Interviewer: Which surface of the target, a bacterial CHRD domain-containing protein, does this 76-residue helical minibinder cover?

The target sequence is: MRNLLLAAALLAALPALADSNRIRTRLSGAEEVPAVATRASGTFAAQLSSDRLSIEYELSFSGLQAPVTQAHIHVAQRDVNGGIVIWLCGSSSLPGPVGTPPCPQEGTVNGLITSANVLAVGAQQVGAGGLSAVLDAMRSGLAYVNVHTTASPGGEIRGQIGEGAFAPGT

The starting binder is: MRRAREKAQKYGLSEDPERLLRQARSIEEARRRGELDKELSLLYLEAMVEALEEAGEDAREPLEAVRRIYEEARRE

This is the structural model for those sequences.
Amino acid sequence: MRNLLLAAALLAALPALADSNRIRTRLSGAEEVPAVATRASGTFAAQLSSDRLSIEYELSFSGLQAPVTQAHIHVAQRDVNGGIVIWLCGSSSLPGPVGTPPCPQEGTVNGLITSANVLAVGAQQVGAGGLSAVLDAMRSGLAYVNVHTTASPGGEIRGQIGEGAFAPGT
Amino acid sequence: MRRAREKAQKYGLSEDPERLLRQARSIEEARRRGELDKELSLLYLEAMVEALEEAGEDAREPLEAVRRIYEEARRE
């Protein structure tokens, strides 16, 4: 009996050494809503700062079937479309907020997200500057990355940010 | 009502009326430069008008401005 309590204490000592400050997701047409028949693909990688006040990101993509117009992070569960909370890149027709980097047609865009980059989505109770609400959505699997083109104005490739993203260190 | 919001979200359009107006101006400029075709430009502008109509009185000035842009683009 006493040895079982020691075993339970040993289980509680197992480290949770997951790298919770990094995320990576893949984008495809199969994840679009509705799905898009494209061979285009992409990756989104991001790192949360240790103070949890900024996110450095890299969005890469290739094979898009028409001119790229914009890319964002949205809040919604898988298979549902939701509002824009963060711009990742824009174009001359859809440039995004001041300071939004331009979308390449193919290749990589890098950027920095702070609370200043978080847009309100009132219907989903995300306030302007609400980075903590967006981090909570990402952790709960309620955020996705989307790349739009002139042929697919609703989005050509999409990737859901996985549950557990940016979980606090406890 | 919900339909207009869902369409705007689908197209990556802002929910903020002032930002929608800036987007509409950028779209019209891109259309005039030949960077967007008329059909796609009207798709975006119509979705913006519908979203601003649902936003109510606080969006009256942006709505009137985007409506003018939409009507001009439609007439070409």
């Amino acid at each position: 009996m006493r040895n079982l309590l020691l075993a339970a204490a040993l289980l509680a000592a197992l480290p949770a050494l997951a790298d919770s400050n990094r995320i990576r997701t893949r984008l495809s047409g199969a994840e679009e809503v509705p799905a898009v028949a494209t061979r285009a693909s992409g990756t989104f990688a991001a790192q949360l700062s240790s103070d949890r006040l900024s996110i450095e990101y890299e969005l890469s993509f290739s094979g898009l079937q028409a001119p790229v117009t914009q890319a964002h992070i949205h809040v919604a569960q898988r298979d549902v479309n939701g509002g824009i909370v963060i711009w990742l890149c824009g174009s001359s027709s859809l440039p995004g907020p001041v300071g939004t980097p331009p979308c390449p047609q193919e290749g990589t865009v890098n950027g920095l997200i702070t609370s200043a980059n978080v847009l309100a989505v009132g219907a989903q109770q995300v306030g302007a500057g609400g980075l903590s609400a967006v981090l909570d959505a990402m952790r709960s699997g309620l955020a996705y990355v989307n790349v739009h083109t002139t042929a697919s104005p609703g989005g050509e490739i999409r990737g859901q940010i996985g549950e557990g993203a940016f979980a606090p260190g406890t | 009502m919900r339909r207009a919001r869902e369409k705007a979200q689908k197209y990556g359009l802002s929910e903020d009326p002032e930002r929608l107006l800036r987007q509409a101006r950028s779209i019209e400029e891109a259309r005039r430069r030949g960077e967007l075709d008329k059909e796609l430009s009207l798709l975006y502008l119509e979705a913006m008008v519908e979203a601003l109509e649902e936003a109510g009185e606080d969006a009256r000035e942006p709505l009137e401005a985007v409506r003018r842009i939409y009507e001009e683009a439609r007439r070409e």

Designer: It covers strand residues around the target's Gln70 and the neighbouring loops, including those carrying Val33, Gly83, Leu94 and Pro153. All structures and binding effects here are computed, not measured. Each trial is compared with the parent, the best design so far.

Interviewer: In the first trial, is Gly12His a better binder than the parent?

Designer: No, it is predicted to be far poorer, with no reliable pose. The binder's Gly12 sits in a loop, grazing the target's Gln70, His72 and His148. A histidine ring may not fit there, or the loop may need glycine's flexibility.

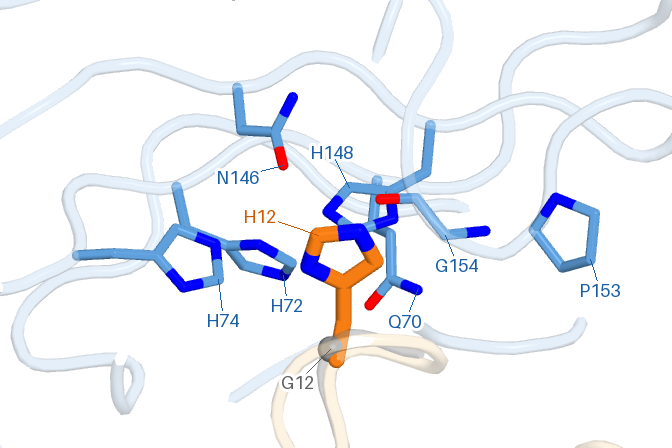
Gly12His overlaid on the parent's pose near the target's Gln70, His72 and His148, with the old residue gray, the new orange and the target blue. Dashes in these pictures mark polar contacts in a single prediction; some don't hold up in repeat predictions, and the text doesn't count them.

Interviewer: How does predicted affinity change with Ile27Val?

Designer: It holds about steady, so the parent stays. In the binder's second helix, Ile27 rests against the target's Leu94, while valine only brushes Ser93 and Leu94. Losing that bit of hydrophobic contact seems tolerable.

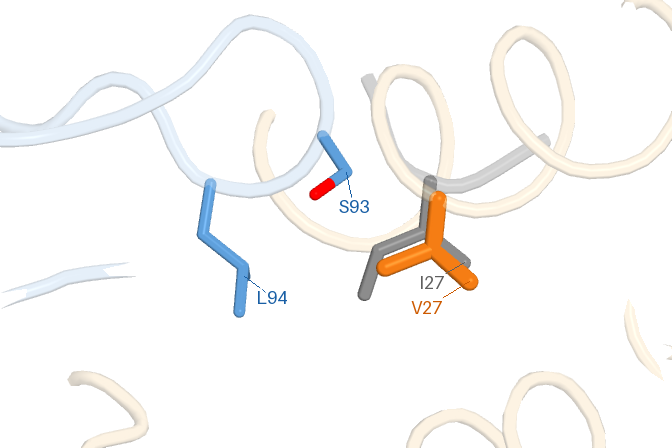
Ile27Val beside the target's Ser93 and Leu94.

Interviewer: Is binding worse or better with Tyr44Met?

Designer: Much worse, by prediction. Tyr44, in the binder's third helix, lies against the target's Leu94 and Pro153, and methionine yields no dependable pose. A flexible chain probably cannot replace the ring's broad face.

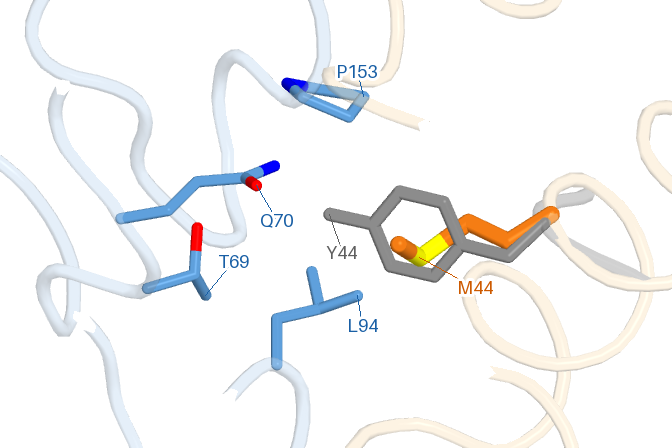
Tyr44Met overlaid on the parent's pose, near the target's Leu94 and Pro153.

Interviewer: Would you expect Ala30Leu to help the binder engage?

Designer: No, it should hinder engagement severely. Ala30, in the binder's second helix, touches the target's Ser93. With leucine the placement becomes uncertain, suggesting little spare room.

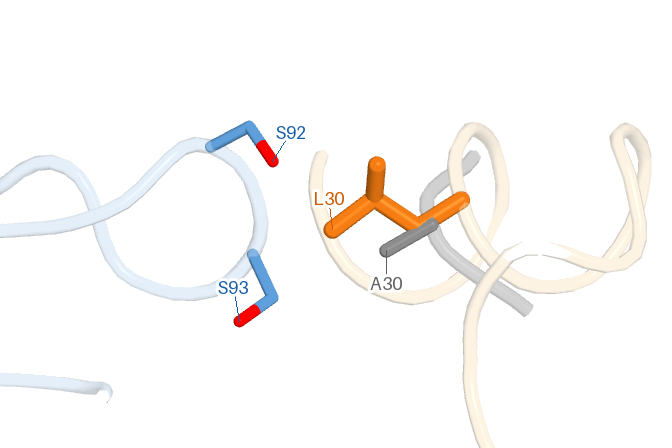
Ala30Leu overlaid on the parent's pose, near the target's Ser92 and Ser93.

Interviewer: Would Gln9Asp/Lys10Trp/Gln23Leu/Ile27Leu outcompete the parent?

Designer: No, it is predicted to lose badly, without a convincing pose. In the parent's first helix, Gln9 meets the target's Gly82 and Gly83, and Lys10 hydrogen-bonds to the target's Val33 backbone. The binder's Gln23 and Ile27 both touch the target's Leu94. No single substitution can be blamed.

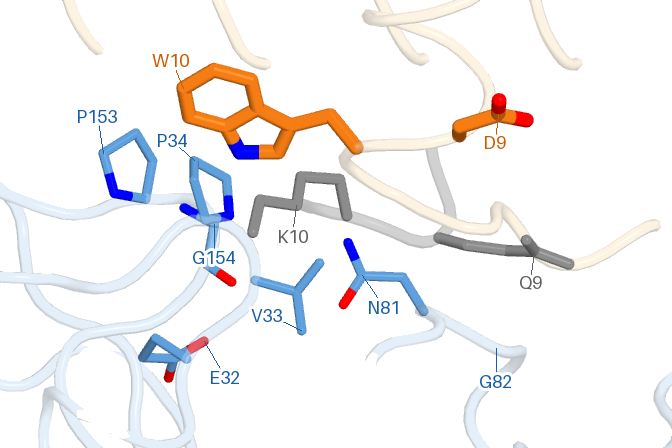
Gln9Asp and Lys10Trp overlaid on the parent's pose, near the target's Val33, Gly82 and Gly154.

Interviewer: How does Ala30Gln compare with the parent?

Designer: It probably underperforms by a wide margin. Alanine's contact with the target's Ser93 gives way to an uncertain pose. Polar glutamine fares like nonpolar leucine, so size is the likely problem.

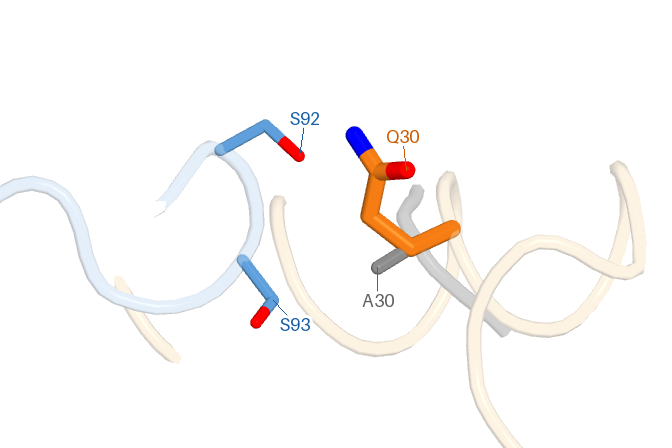
Ala30Gln beside the target's Ser92 and Ser93.

Interviewer: Is the Tyr44Lys version a better binder?

Designer: No, a far poorer one in the prediction, and it cannot be placed reliably. Lysine would bring a charge to where the ring covers the target's nonpolar Leu94 and Pro153.

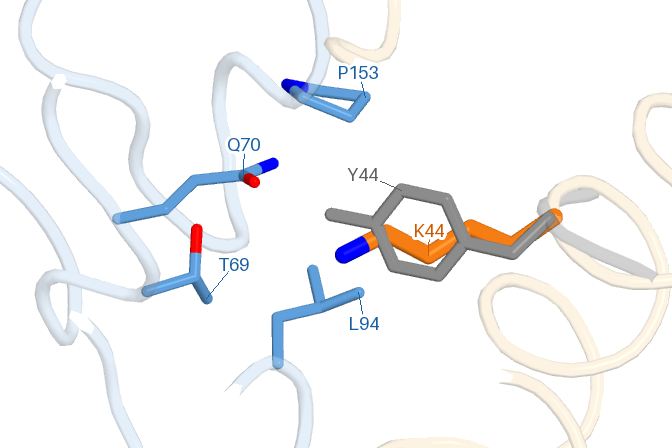
Tyr44Lys overlaid on the parent's pose, near the target's Leu94 and Pro153.

Interviewer: What happens to predicted affinity with Leu43Gln?

Designer: It falls steeply. Leu43, in the binder's third helix, leans on the target's Pro153, and glutamine leaves the pose in doubt. A polar amide may suit that ring poorly, or unsettle the binder's own packing.

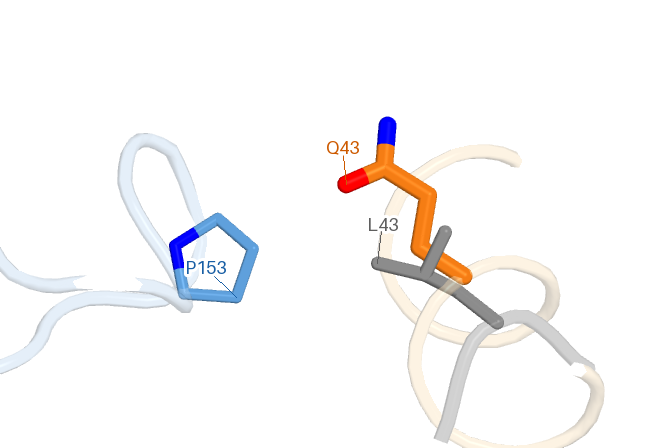
Leu43Gln beside the target's Pro153.

Interviewer: Does Lys10Tyr make binding worse or better?

Designer: Better, as modelled, and it becomes the parent. Tyrosine gives up lysine's hydrogen bond to the target's Val33 backbone, keeps the contact with Gly154 and adds Pro34. Aromatic rings pack well on proline, which may explain the gain, even though the binder's Leu43 leaves the target's Pro153.

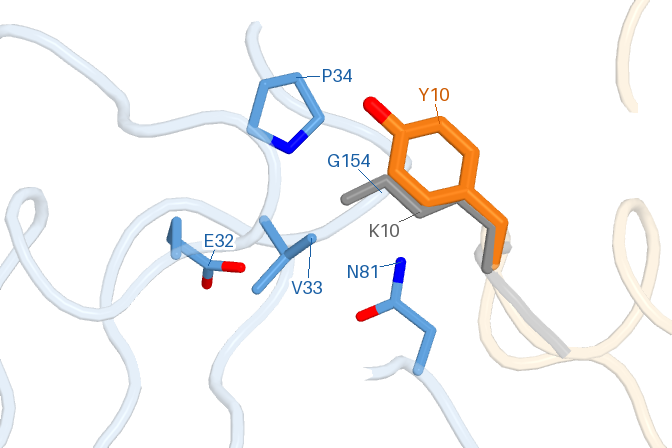
Lys10Tyr near the target's Val33, Pro34 and Gly154.

Interviewer: Should Tyr44Arg help engagement?

Designer: No, it is expected to hinder it greatly, with no trustworthy pose. Arginine has a flat end, but it is charged, and apparently no substitute for tyrosine against the target's Leu94 and Pro153.

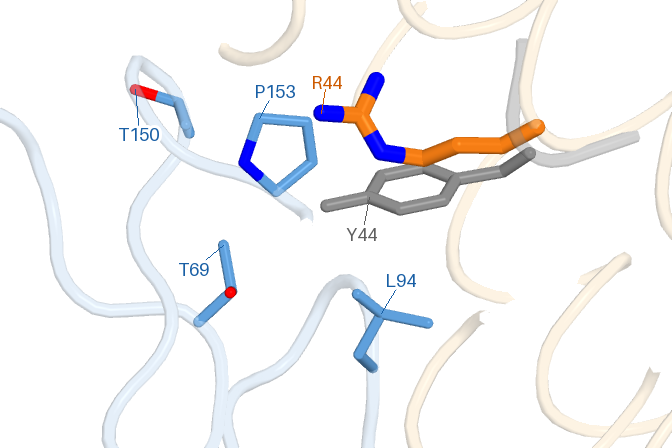
Tyr44Arg overlaid on the parent's pose, near the target's Leu94, Thr150 and Pro153.

Interviewer: Would Leu13Phe beat the parent to the target?

Designer: No, it would plausibly lose by a long way. The binder's loop residue Leu13 only skims the target's Ile84 and Leu94. Phenylalanine settles against Leu94, but the binder's Tyr10 loses the target's Pro34. The extra bulk may shift the loop.

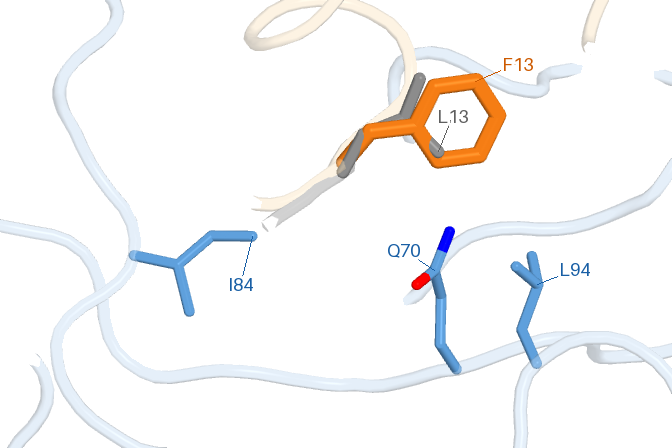
Leu13Phe near the target's Gln70, Ile84 and Leu94.

Interviewer: How do you rate Tyr44His?

Designer: It probably falls far short of the parent, and its pose is unreliable. Histidine is aromatic but smaller and more polar, so the target's Leu94 and Pro153 seem to need a larger, more hydrophobic ring.

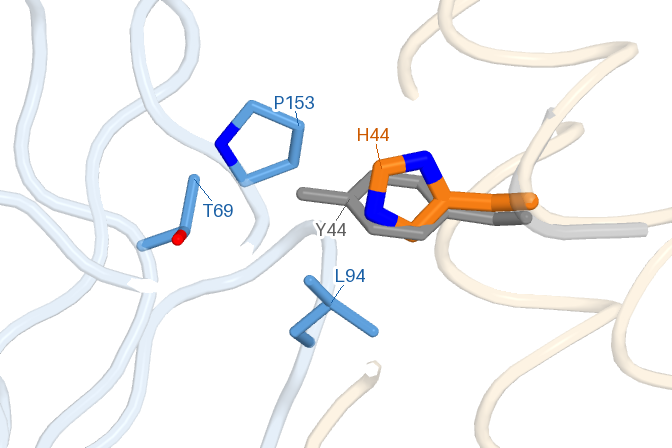
Tyr44His overlaid on the parent's pose, near the target's Thr69, Leu94 and Pro153.

Interviewer: Does Tyr10Trp make a better binder?

Designer: No, the prediction is far poorer. Tryptophan keeps the target's Pro34 and Gly154, adds Asn81 and hydrogen-bonds to the Gly154 backbone. The binder's Leu43 regains the target's Pro153, while its Gln9 loses Gly82. These contacts don't explain so large a drop.

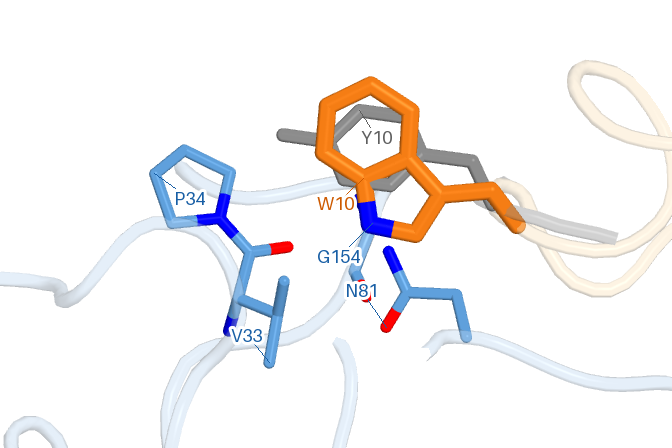
Tyr10Trp near the target's Pro34, Asn81 and Gly154.

Interviewer: Where does predicted affinity go with Arg19Leu?

Designer: It rises, giving a new parent. Both side chains, in the binder's second helix, lie on the target's Pro97, but uncharged leucine may suit it better. Elsewhere, the binder's Ser14 gains a hydrogen bond to the target's Trp87. The binder's Arg22 now touches the target's Pro95 and hydrogen-bonds to its Gly96 backbone.

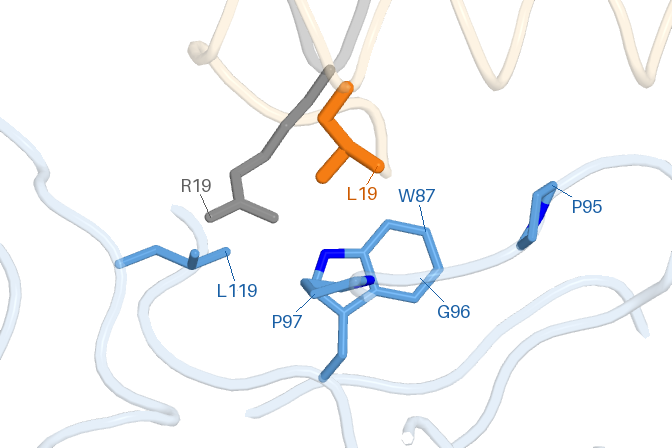
Arg19Leu near the target's Trp87, Pro95, Gly96 and Pro97.

Interviewer: Is binding better or worse with Tyr11Thr?

Designer: It is computed to be much worse. At the end of the binder's first helix, threonine keeps the backbone hydrogen bond to the target's Gln70 but loses tyrosine's contact with Pro153. The binder's Gly12 and Ser14 also lose hydrogen bonds to the target's Gln70 and Trp87, respectively. New bonds to the target's Gly122 and Gly154 apparently don't compensate, so the ring may anchor this stretch.

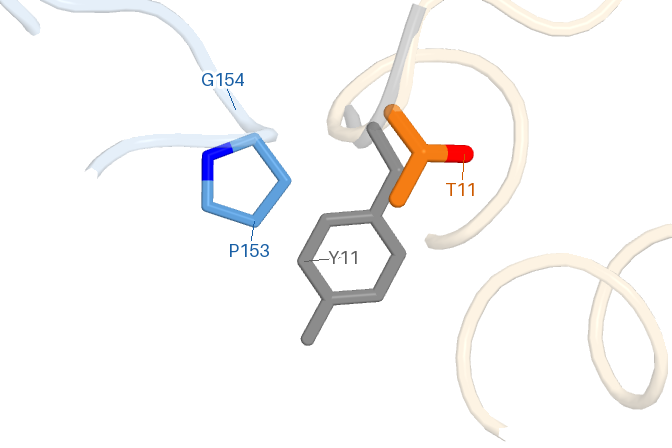
Tyr11Thr beside the target's Pro153 and Gly154.

Interviewer: Would you expect Gln9Ala/Gln23Met/Arg25Glu/Glu71Arg to help?

Designer: Yes, it should help, and all four substitutions are carried forward. The binder's Met23 keeps glutamine's contacts with the target's Trp87, Leu94 and Pro95, minus a hydrogen bond to the Pro95 backbone. That nonpolar pocket may favor methionine. Ala9 only grazes the target's Gly83, where glutamine rested, and binder positions 25 and 71 make no lasting target contact before or after. The binder's Leu19 gains the target's Gly96, while its Tyr10 loses Pro34 and its Arg22 loses Pro95. No substitution can be credited alone.

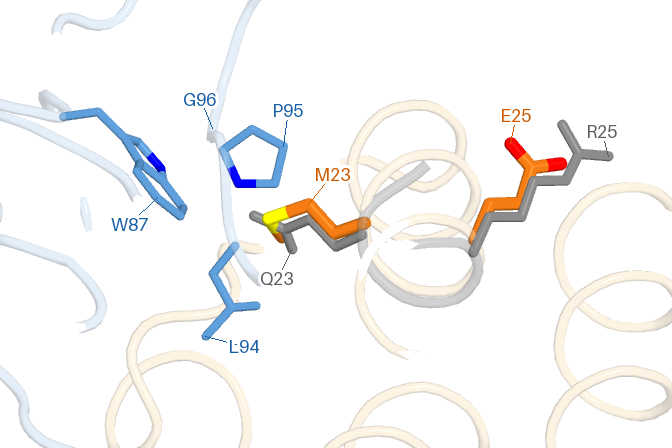
Gln23Met and Arg25Glu, with the target's Trp87, Leu94, Pro95 and Gly96.

Interviewer: Would Leu19Asp outcompete the parent?

Designer: No, it is predicted to lose heavily. Aspartate lets go of the target's Gly96 and Pro97. The binder's Ser14 loses its hydrogen bond to the target's Trp87, though its Glu35 gains one to Ser92. Unlike leucine or even arginine, aspartate offers little nonpolar surface for the proline, which likely matters.

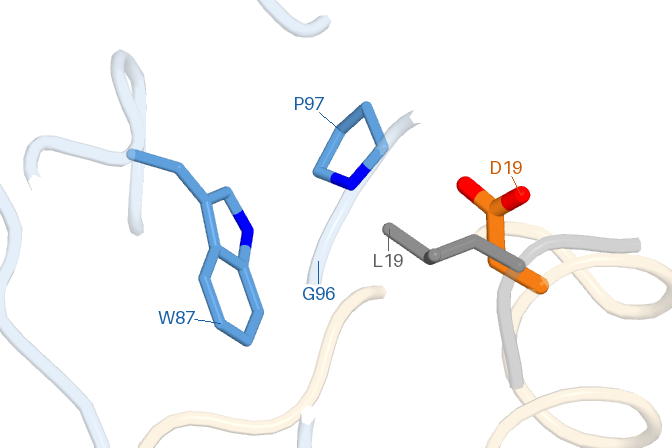
Leu19Asp near the target's Trp87, Gly96 and Pro97.

Interviewer: How does Leu13Pro measure up?

Designer: It probably underperforms the parent badly. Leucine brushes the target's Ile84, Trp87 and Leu94, whereas proline meets Val121. The flanking binder residues, Gly12 and Ser14, lose their hydrogen bonds to the target's Gln70 and Trp87, suggesting that proline's rigid backbone reshapes the loop.

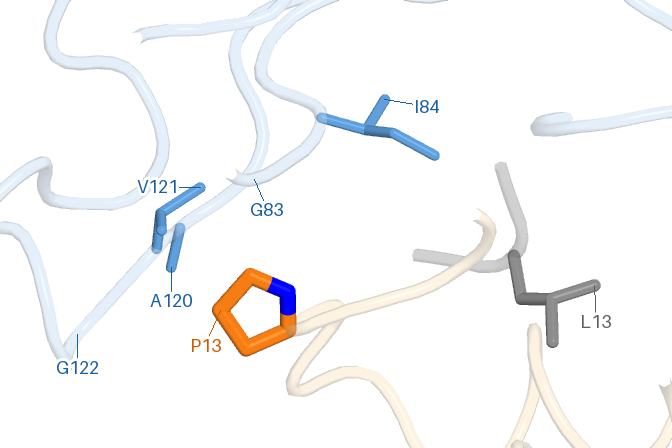
Leu13Pro with the parent overlaid on the new pose, near the target's Ile84, Ala120 and Val121.

Interviewer: Which design is best overall?

Designer: The one carrying Gln9Ala/Lys10Tyr/Arg19Leu/Gln23Met/Arg25Glu/Glu71Arg. It is predicted to bind far better than the start, with a confidently modelled interface.

Its sequence is: MRRAREKAAYYGLSEDPELLLRMAESIEEARRRGELDKELSLLYLEAMVEALEEAGEDAREPLEAVRRIYREARRE

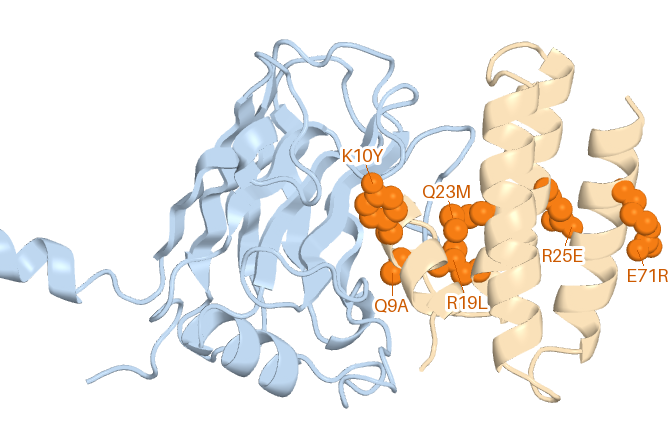
The final complex, with the target pale blue, the binder pale orange and side chains that differ from the start as orange spheres.

Interviewer: What does this target want from a binder?

Designer: The predictions favor nonpolar cover for its loops. The binder's Tyr11 and Tyr44 lie on the target's Pro153, with Tyr44 also reaching Leu94. Tyrosine is preferred at binder position 10, beside the target's Gly154, and leucine at 19, over Pro97. Met23 fits against the target's Trp87, Leu94 and Pro95, though its own contribution is unknown. Binder position 27 accepts isoleucine or valine, 30 favors small alanine, and 43 prefers leucine to glutamine.

The predictions also favor preserving the binder's Gly12, Leu13 and Ser14 loop, where the Gly12 backbone hydrogen-bonds to the target's Gln70 and His72, and Ser14 to Trp87. They argue against extra bulk at binder positions 10, 12, 13 and 30, proline at 13, aspartate at 19, and giving up the tyrosines at 11 and 44.